Exploring an antibody interface with a UPF0033 domain

The starting design is an antibody Fv that sits against a UPF0033 domain-containing protein from Pseudomonadota. Its heavy chain (HC) makes most of the contact, with the light chain (LC) touching one target loop. All structures and outcomes described here are computed predictions, and none comes from an experiment.

Target sequence: MVTSKEQMLDATGLMCPMPLLKAKQALRQLQAGQILHVMASDAGSSRDIPVFVHRSGHTLQRSEEIDGIFHFWIAKGLE

Starting design: VH: EVQLVQSGAEVKKPGESLKISCKGSGYIFTALRIGWVRQMPGKGLEWMGYILPLNSKTRYSEKFKVQVTISADKSISTAYLQWSSLKASDTAMYYCARMRPSRRGGYYLDVWGQGTLVTVSS VL: DIVMTQTPLSLSVTPGQPASISCRSSQSLLNSNGYNSLHWYLQKPGQSPQLLIYEVSNRASGVPDRFSGSGSGTDFTLKISRVEAEDVGVYYCMQSSRKLATFGQGTKVEIK

Computed backbone of the complex, before any changes:
């Protein structure tokens, strides 16, 4: 049940703006309350993805950087 | 539920072409890489390479770089492994697997297809 | 390429007894943050491989707690505390980087 609520997007190895664009596309495929876990290696993503989420109806639940990999957990917003 | 369903067994002659498939369901197909693994009769597992369906970017292990082509059609959630000219030494079981990135980099294969047996004999 | 070497290559175990499989890499798998990209798979007779342990010591969903993994750097171990009939098959370790993965040669586990 919990694992079915989370979907993963491996955007590592992609250059800006592709990680953001693909995160947007993936979120459109999710239902409200589902979580998209995005992984990106491009440093531009550390700014672009949080900025997008802040301006959207989605929620950035958590973010972290481990060994040059940026992680974002984004809860799909309502409607 | 996440599934990878592969095309059926193939019996071929040397020199023939072949394209086998791996269809993913239950997840966002373009979001994760699909890897291919060879298992020759009575032998262990060999990593062949992968594709990211999102942009069709591939990477091959050096052994397989000129022997096979990995491709994908994201509109039907399907990855492919193909040969232009089969050899008897291509006889093997071929698996596709979904590559789940670990939190700290690297990958592990969390979902496997059922395998496609390819037999090449004269 | 990083070569993964498993020992033993074959193991015959009395039901209920422990089993231990070693996996050694030709290069350290340890990064600067203590991460080792080392995973274990089980291929039961007539089946495709399945994920057993990921990232050294994490059991995949549905894997019984009699399976445990440990190790760091170049030396890794898979242990089965009490082997059951359903545990027969070939066990493979695998290292993976962002670019390259390689498997060990496999360890066949049989019931005596």
């Amino acid at each position: 049940m919990v694992t079915s609520k989370e979907q993963m997007l491996d955007a590592t190895g992609l250059m800006c703006p592709m990680p953001l664009l693909k995160a947007k596309q993936a979120l459109r495929q999710l239902q409200a309350g589902q979580i998209l876990h995005v992984m990106a290696s491009d440093a531009g993503s550390s700014r672009d993805i949080p900025v997008f989420v802040h301006r959207s109806g989605h929620t950035l639940q958590r973010s972290e950087e481990i060994d040059g990999i940026f992680h974002f957990w984004i809860a799909k917003g309502l409607e | 539920e996440v599934q990878l369903v592969q095309s059926g067994a193939e019996v071929k002659k040397p020199g023939e072409s072949l394209k086998i498939s791996c269809k993913g369901s239950g997840y966002i197909f373009t979001a994760l890489r699909i890897g291919w693994v060879r298992q020759m009769p009575g032998k262990g597992l060999e990593w062949m390479g992968y594709i990211l369906p999102l942009n069709s970017k591939t990477r091959y292990s050096e052994k397989f770089k000129v022997q096979v082509t990995i491709s994908a059609d994201k509109s039907i959630s399907t990855a492919y492994l193909q040969w232009s000219s089969l050899k008897a030494s291509d006889t093997a079981m071929y698996y596709c697997a979904r590559m789940r990135p670990s939190r700290r980099g690297g990958y592990y294969l969390d979902v496997w297809g059922q395998g496609t047996l390819v037999t090449v004999s004269s | 390429d990083i070569v993964m070497t498993q020992t033993p290559l074959s193991l015959s175990v009395t039901p209920g007894q422990p089993a231990s499989i070693s996996c050694r890499s030709s290069q350290s798998l340890l990064n600067s943050n203590g991460y080792n990209s080392l995973h274990w798979y089980l291929q039961k007779p007539g089946q495709s491989p399945q994920l057993l342990i990921y990232e050294v010591s994490n059991r995949a969903s549905g894997v019984p707690d009699r399976f445990s993994g440990s190790g760091s750097g170049t030396d890794f171990t898979l242990k089965i505390s009490r082997v059951e009939a359903e545990d027969v098959g070939v066990y493979y370790c695998m290292q993976s980087s962002r670019k390259l993965a390689t498997f060990g040669q496999g360890t066949k586990v049989e019931i005596k």

Residues marked HC or LC belong to the antibody and are numbered sequentially along each chain; other numbered residues belong to the target. CDR-H1 lies along the target strand carrying Met8, Leu9 and Asp10, while CDR-H2 faces Lys22 on a helix. CDR-H3 reaches across the strands from Met8 to Glu64 and His71, and CDR-L1 meets Asp67. Each step makes replacements in the template, the best design so far.

What happens with HC Tyr27 to Trp and HC Leu54 to Asp? The tyrosine, in CDR-H1, grazes Gln7, and the leucine, in CDR-H2, rests against Lys22. Predicted affinity rises, and both replacements enter the template. The tryptophan only brushes Val2 and Gln7, but the aspartate forms a salt bridge with Lys22. HC Lys74 no longer sits close to that like charge, and HC Arg104 pairs with Asp67. Better charge matching is a plausible reason, though this step cannot separate the replacements.

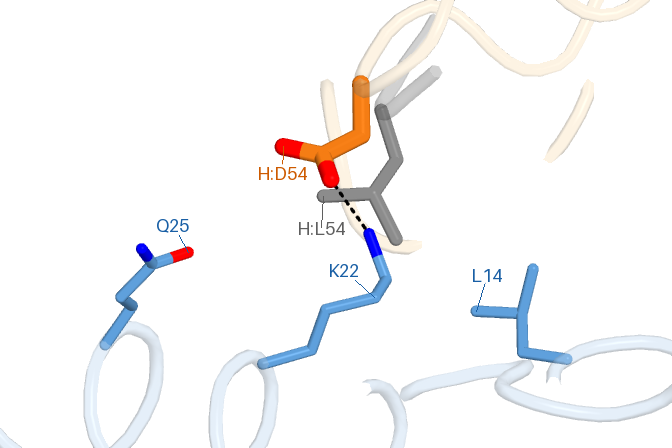
HC Leu54 to Asp, with the old side chain in gray, the new one in orange, and target Leu14, Lys22 and Gln25 in blue. Each close-up shows one of several predicted models, with close polar atoms joined by dashes; only those that persist from model to model count as bonds in the text.

How does the design respond to HC Arg103 to Thr with LC Asn31 to Arg? The CDR-H3 arginine makes a backbone hydrogen bond to His71, and the CDR-L1 asparagine hydrogen-bonds to Asp67. The result is a large predicted loss. Threonine keeps the backbone bond, but the new LC arginine finds no stable partner, and HC Arg104 stops packing against Asp67. A short polar side chain may fit this loop better than a long charged one, although either replacement could be responsible.

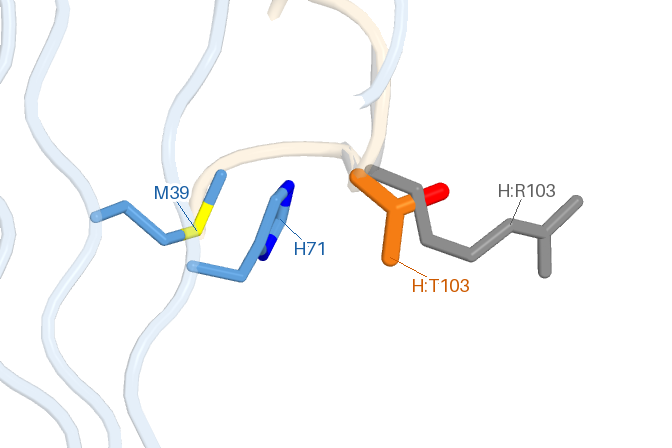
HC Arg103 to Thr, shown with target Met39 and His71.

What about HC Leu32 to Phe together with HC Leu52 to Val? The first leucine lies against Met8, while the second, in CDR-H2, has no consistent target contact. This variant scores far below the template and cannot be placed on the target with confidence. A rigid ring might crowd Met8, but there are no reliable contacts to check that against.

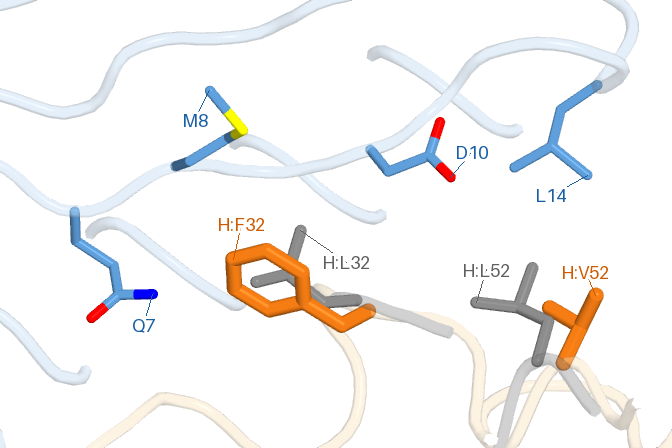
HC Leu32 to Phe and HC Leu52 to Val, with target Gln7, Met8, Asp10 and Leu14.

Within CDR-H3, what do HC Arg100 to Lys and HC Ser102 to Pro do? The arginine leans on Met8, and the serine lightly touches Met39. Predicted binding is greatly reduced, and the binding position becomes uncertain. Lysine keeps the charge but lacks arginine's flat end group, and proline restricts the backbone, so either could unsettle the loop.

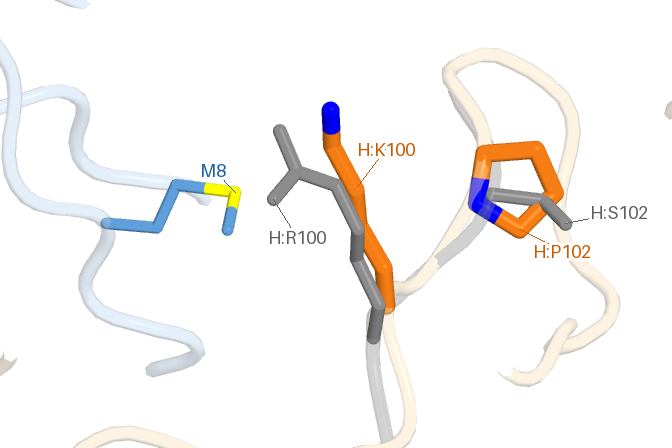
HC Arg100 to Lys and HC Ser102 to Pro, with target Met8.

What follows from HC Arg104 to Asn and LC Asn33 to Phe? The arginine lies against Ile66 and Asp67 and forms a salt bridge with the latter, to which the LC asparagine also hydrogen-bonds. Predicted affinity falls sharply. The new HC asparagine only skims those residues, while the phenylalanine covers Glu65, Ile66 and Asp67. Contacts appear elsewhere, including LC Tyr35 with Ile66 and LC Arg98 with Ile69, but extra packing apparently cannot make up for the polar partners that Asp67 loses.

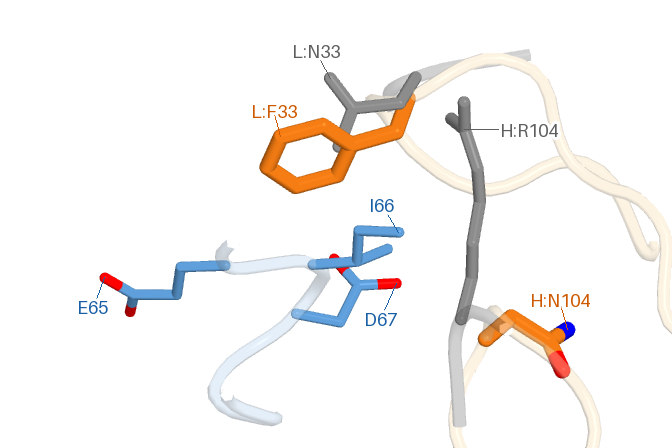
LC Asn33 to Phe and HC Arg104 to Asn near target Glu65, Ile66 and Asp67, with the old binder overlaid on the new pose.

What is the effect of HC Gly106 to Ile? This CDR-H3 glycine makes no lasting contact with the target. Predicted binding is improved, and the isoleucine joins the template. It has no steady contact either, but its neighbor HC Tyr107 now packs against Asp10 and hydrogen-bonds to Asp10 and Thr12. Replacing flexible glycine with a branched residue may steady the loop and position the tyrosine.

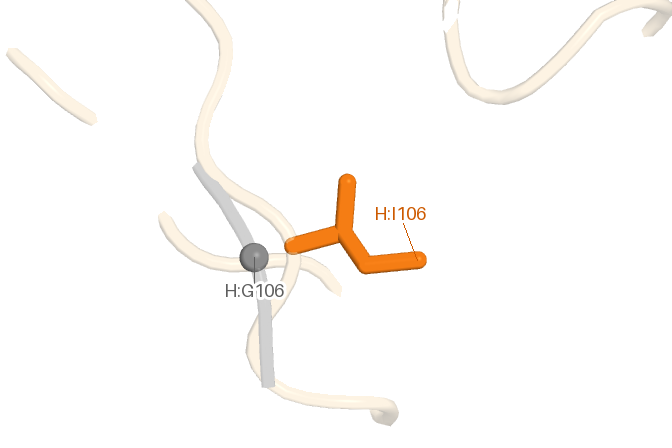
HC Gly106 to Ile, with no target residue near enough to be drawn.

How do HC Ile28 to Leu and LC Lys99 to His fare? The isoleucine touches Ala26 and makes a backbone hydrogen bond to Gln7, while the CDR-L3 lysine grazes Thr12. Predicted binding is essentially unchanged, so the template stays. Leucine keeps the backbone bond and spreads over Val2, Gln7, Ala26, Gln29 and Leu30. The histidine has no stable contact, and HC Asp54 loses its packing against Lys22, so gains and losses may cancel.

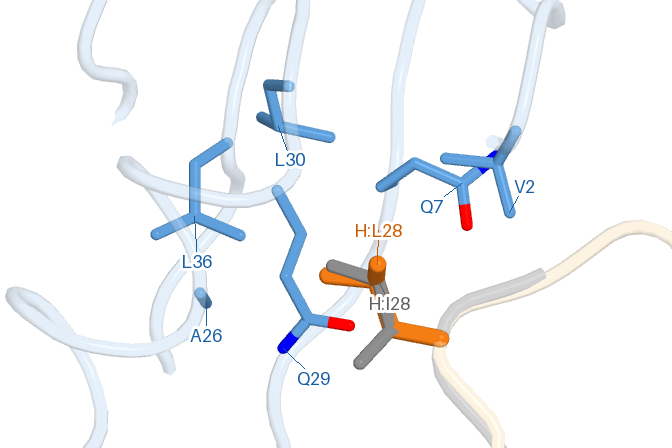
HC Ile28 to Leu among target Val2, Gln7, Ala26, Gln29, Leu30 and Leu36.

What does the reversal HC Asp54 to Leu do on its own? The aspartate both packs against Lys22 and pairs with its charge. The variant scores about level with the template, which keeps the aspartate. Leucine settles against Leu14 and Lys22, suggesting that nonpolar contact can stand in for the salt bridge in this background.

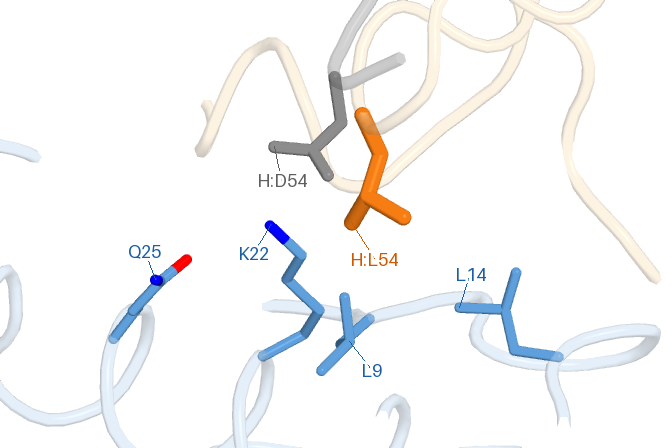
HC Asp54 to Leu, with target Leu9, Leu14, Lys22 and Gln25.

What comes of HC Ala31 to Ile? This CDR-H1 alanine sits against Leu9, its backbone hydrogen-bonded to that of Asp10. The predicted effect is strongly negative. Isoleucine keeps those contacts and adds Met8, while HC Gly26 gains a backbone bond to Ser4 and HC Asp54 stops packing against Lys22. The contacts do not readily explain so large a loss, though bulk may cause strain where the backbones approach closely.

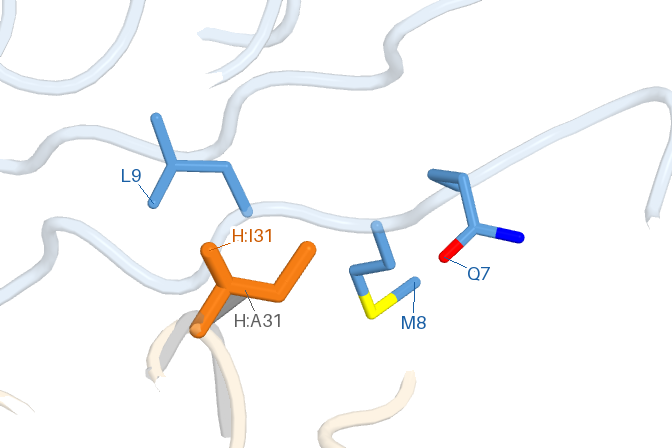
HC Ala31 to Ile beside target Gln7, Met8 and Leu9.

Where does HC Ile28 to Thr with HC Arg103 to Tyr lead? The isoleucine meets Ala26, the arginine lies across Ile66 and His71, and their backbones bond to Gln7 and His71 respectively. Predicted affinity falls steeply, and no dependable pose emerges. A smaller, more polar side chain in CDR-H1 or a stiff, uncharged ring in CDR-H3 could each be the cause.

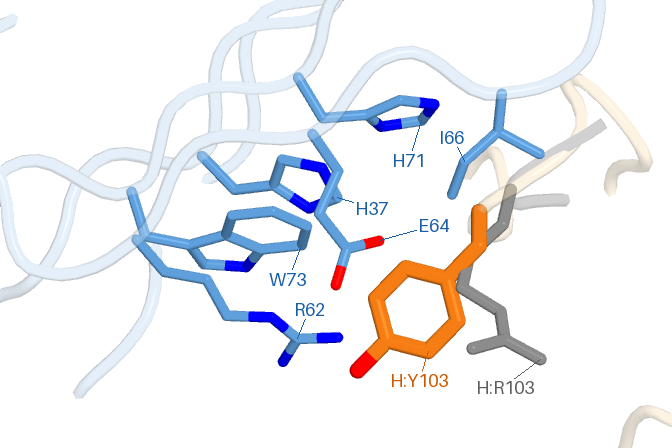
HC Arg103 to Tyr, with target His37, Arg62, Glu64, Ile66, His71 and Trp73.

What if HC Trp27 to Tyr is paired with LC Ser96 to Met? The tryptophan brushes Val2 and Gln7, and the CDR-L3 serine has no regular target partner. This brings a predicted gain, and both replacements are carried forward. The restored tyrosine makes the same light contacts, and methionine has no steady ones, but LC Tyr35 gains a hydrogen bond to Asp67. An indirect adjustment of the loops seems plausible, with neither replacement shown to be its source.

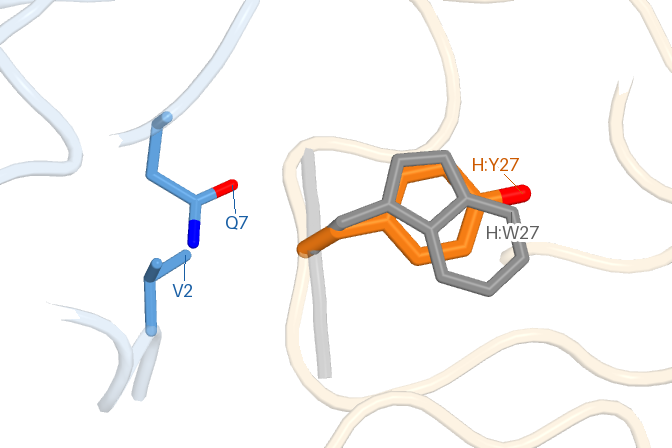
HC Trp27 to Tyr near target Val2 and Gln7.

How does HC Asp54 to Leu combine with HC Arg103 to Pro? The aspartate pairs with Lys22. The arginine, though near positive Arg62, forms a salt bridge with Glu64 and lies over Ile66 and His71. The variant scores below the template. Leucine rests against Lys22, and proline retains only a backbone bond to His71. The missing charge pairs and reduced packing probably contribute.

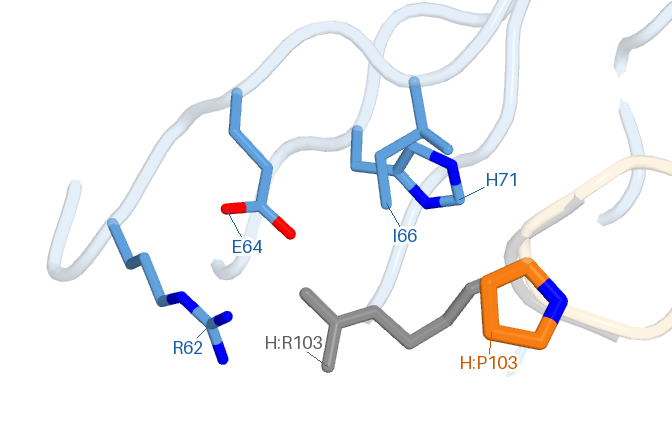
HC Arg103 to Pro, with target Arg62, Glu64, Ile66 and His71.

What does HC Leu32 to His change? The leucine's partner is Met8. Predicted binding is much reduced, even though histidine still lies against that residue. The contacts alone do not explain this, but a polar ring may suit the nonpolar methionine poorly. A preference for leucine's shape would also fit the earlier phenylalanine variant.

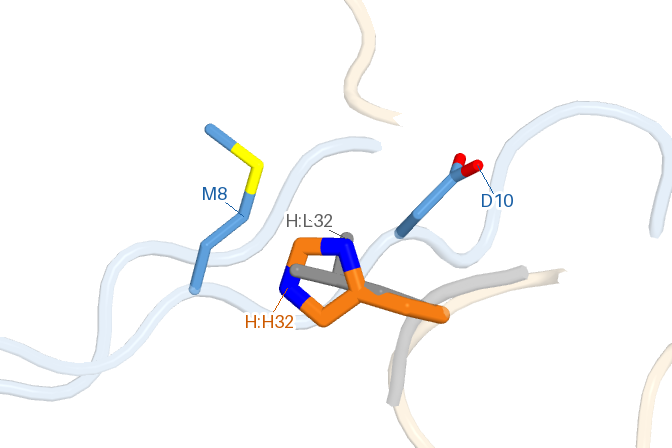
HC Leu32 to His beside target Met8 and Asp10.

How does HC Asp54 to Leu behave alone in the current template? The aspartate still holds its salt bridge with Lys22. This time predicted affinity falls. Leucine again touches Leu14 and Lys22, but framework residue HC Lys74 now sits near Lys22, and LC Tyr35 loses its bond to Asp67. Since the same replacement was neutral earlier, the aspartate's value seems to depend on its surroundings.

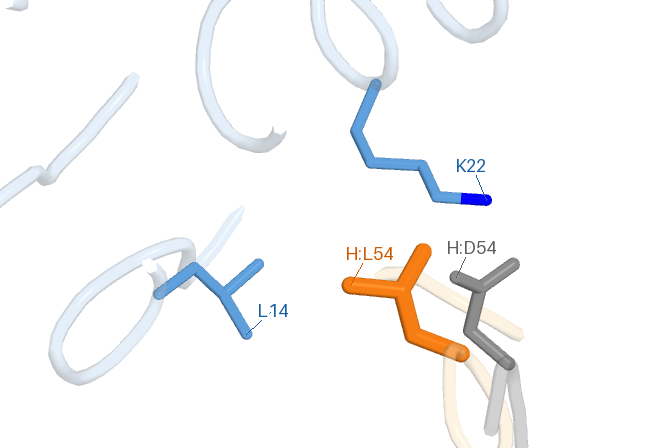
HC Asp54 to Leu next to target Leu14 and Lys22.

What results from HC Tyr27 to Asn with HC Arg100 to Ile? The tyrosine skims Val2 and Gln7, and the arginine presses against Met8. There is a large predicted loss, and the complex cannot be modelled reliably. Both new side chains are shorter and might leave their loops less well supported, but their effects cannot be separated.

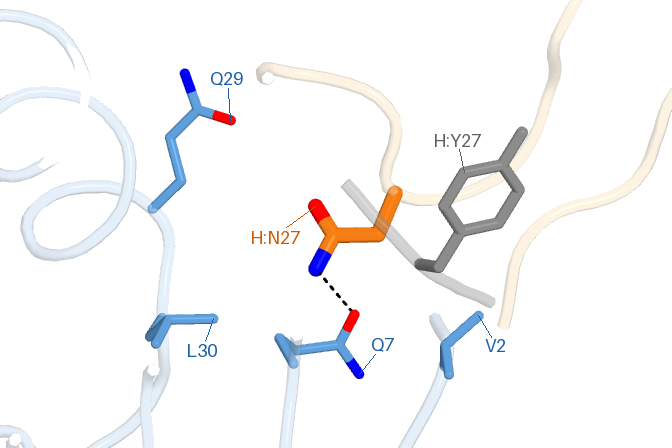
HC Tyr27 to Asn, with target Val2, Gln7, Gln29 and Leu30.

And HC Arg100 to Trp with HC Tyr107 to His? The arginine contacts Met8, while the tyrosine rests on Asp10 and hydrogen-bonds to it and to Thr12. The predicted effect is negative. Tryptophan still meets Met8, but histidine keeps only the Asp10 bond, perhaps because its reach is shorter. LC Tyr35 also loses its bond to Asp67. New links from HC Arg33 to the Thr12 backbone and from HC Arg104 to Asp67 apparently do not compensate.

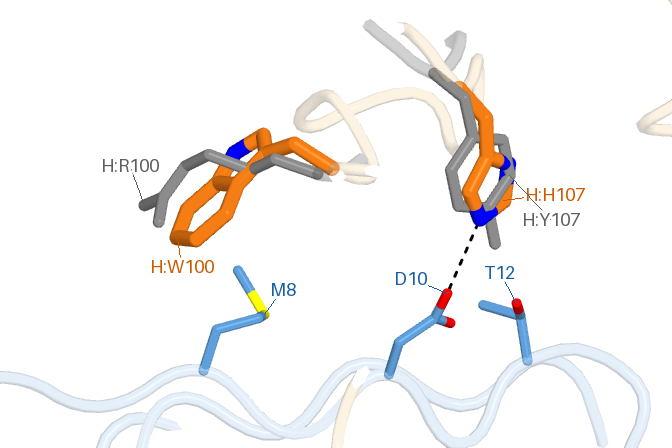
HC Tyr107 to His and HC Arg100 to Trp, with target Met8, Asp10 and Thr12.

How does the interface take HC Ser102 to Ile? The serine makes only glancing contact with Met39. The variant scores far below the template. Isoleucine just reaches Met39 and His71, while HC Arg103 loses its Glu64 salt bridge and Ile66 packing, along with its closeness to Arg62. HC Arg104 picks up Gly68 and Ile69. The bulkier residue seems to rearrange its neighbors while adding little itself.

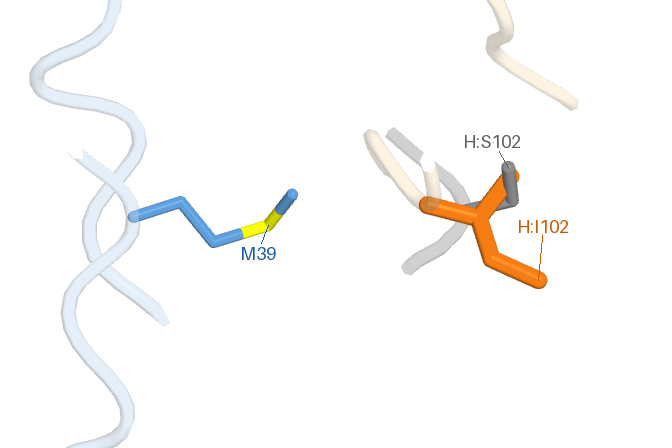
HC Ser102 to Ile near target Met39.

What happens with HC Tyr27 to Thr and HC Ser102 to Met? Both old residues touch the target lightly, the tyrosine at Val2 and Gln7 and the serine at Met39. Predicted binding is greatly reduced, leaving no trustworthy pose to inspect. Either replacement may matter, though the outcome fits a preference for serine at this point in CDR-H3.

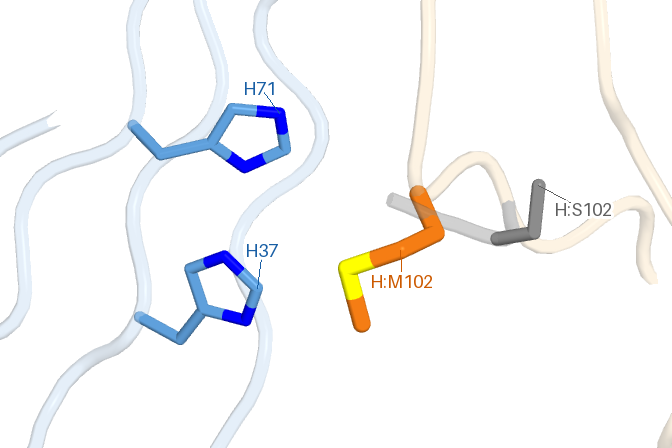
HC Ser102 to Met, with target His37 and His71.

The best design overall differs from the start by HC Leu54 to Asp, HC Gly106 to Ile and LC Ser96 to Met. It scores far above the starting design, and its interface is predicted with confidence.

Final design: VH: EVQLVQSGAEVKKPGESLKISCKGSGYIFTALRIGWVRQMPGKGLEWMGYILPDNSKTRYSEKFKVQVTISADKSISTAYLQWSSLKASDTAMYYCARMRPSRRGIYYLDVWGQGTLVTVSS VL: DIVMTQTPLSLSVTPGQPASISCRSSQSLLNSNGYNSLHWYLQKPGQSPQLLIYEVSNRASGVPDRFSGSGSGTDFTLKISRVEAEDVGVYYCMQMSRKLATFGQGTKVEIK

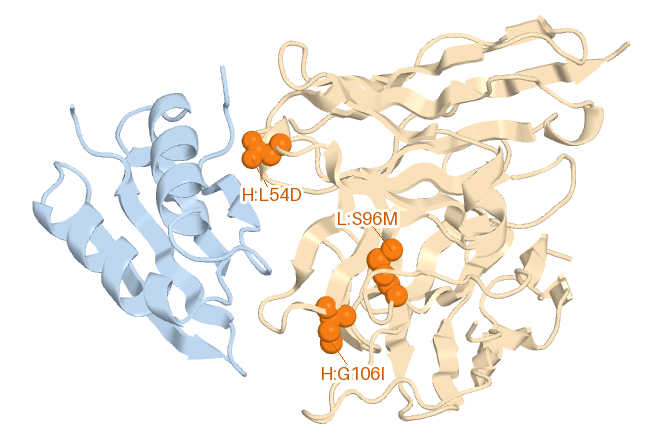
The whole final complex, with the target in pale blue, the binder in pale orange, and side chains that differ from the start as orange spheres.

The predictions favor a binder that fits closely along the target strand from Gln7 to Asp10. That means backbone bonds from HC Gly26, HC Ile28 and a small HC Ala31, with HC Leu32, HC Arg100 and HC Pro101 gathered around Met8. Around this core they favor complementary polar groups: HC Arg33 at Asp10, HC Tyr107 at Asp10 and Thr12, HC Arg103 at Glu64, and LC Asn33 and LC Tyr35 at Asp67. Facing Lys22, acidic HC Asp54 matches or beats leucine, depending on the background. HC Ile106 suggests that supporting a loop can help without direct contact.

The predictions argue against added bulk at HC Ala31 or HC Ser102 and against a ring in place of HC Leu32. Less certainly, because the replacements came in pairs, they discourage changing HC Arg100 or HC Arg103, shrinking HC Tyr27, or taking polar partners away from Asp67. On this target, they favor well-placed loops and matched chemistry over simply touching more of the surface.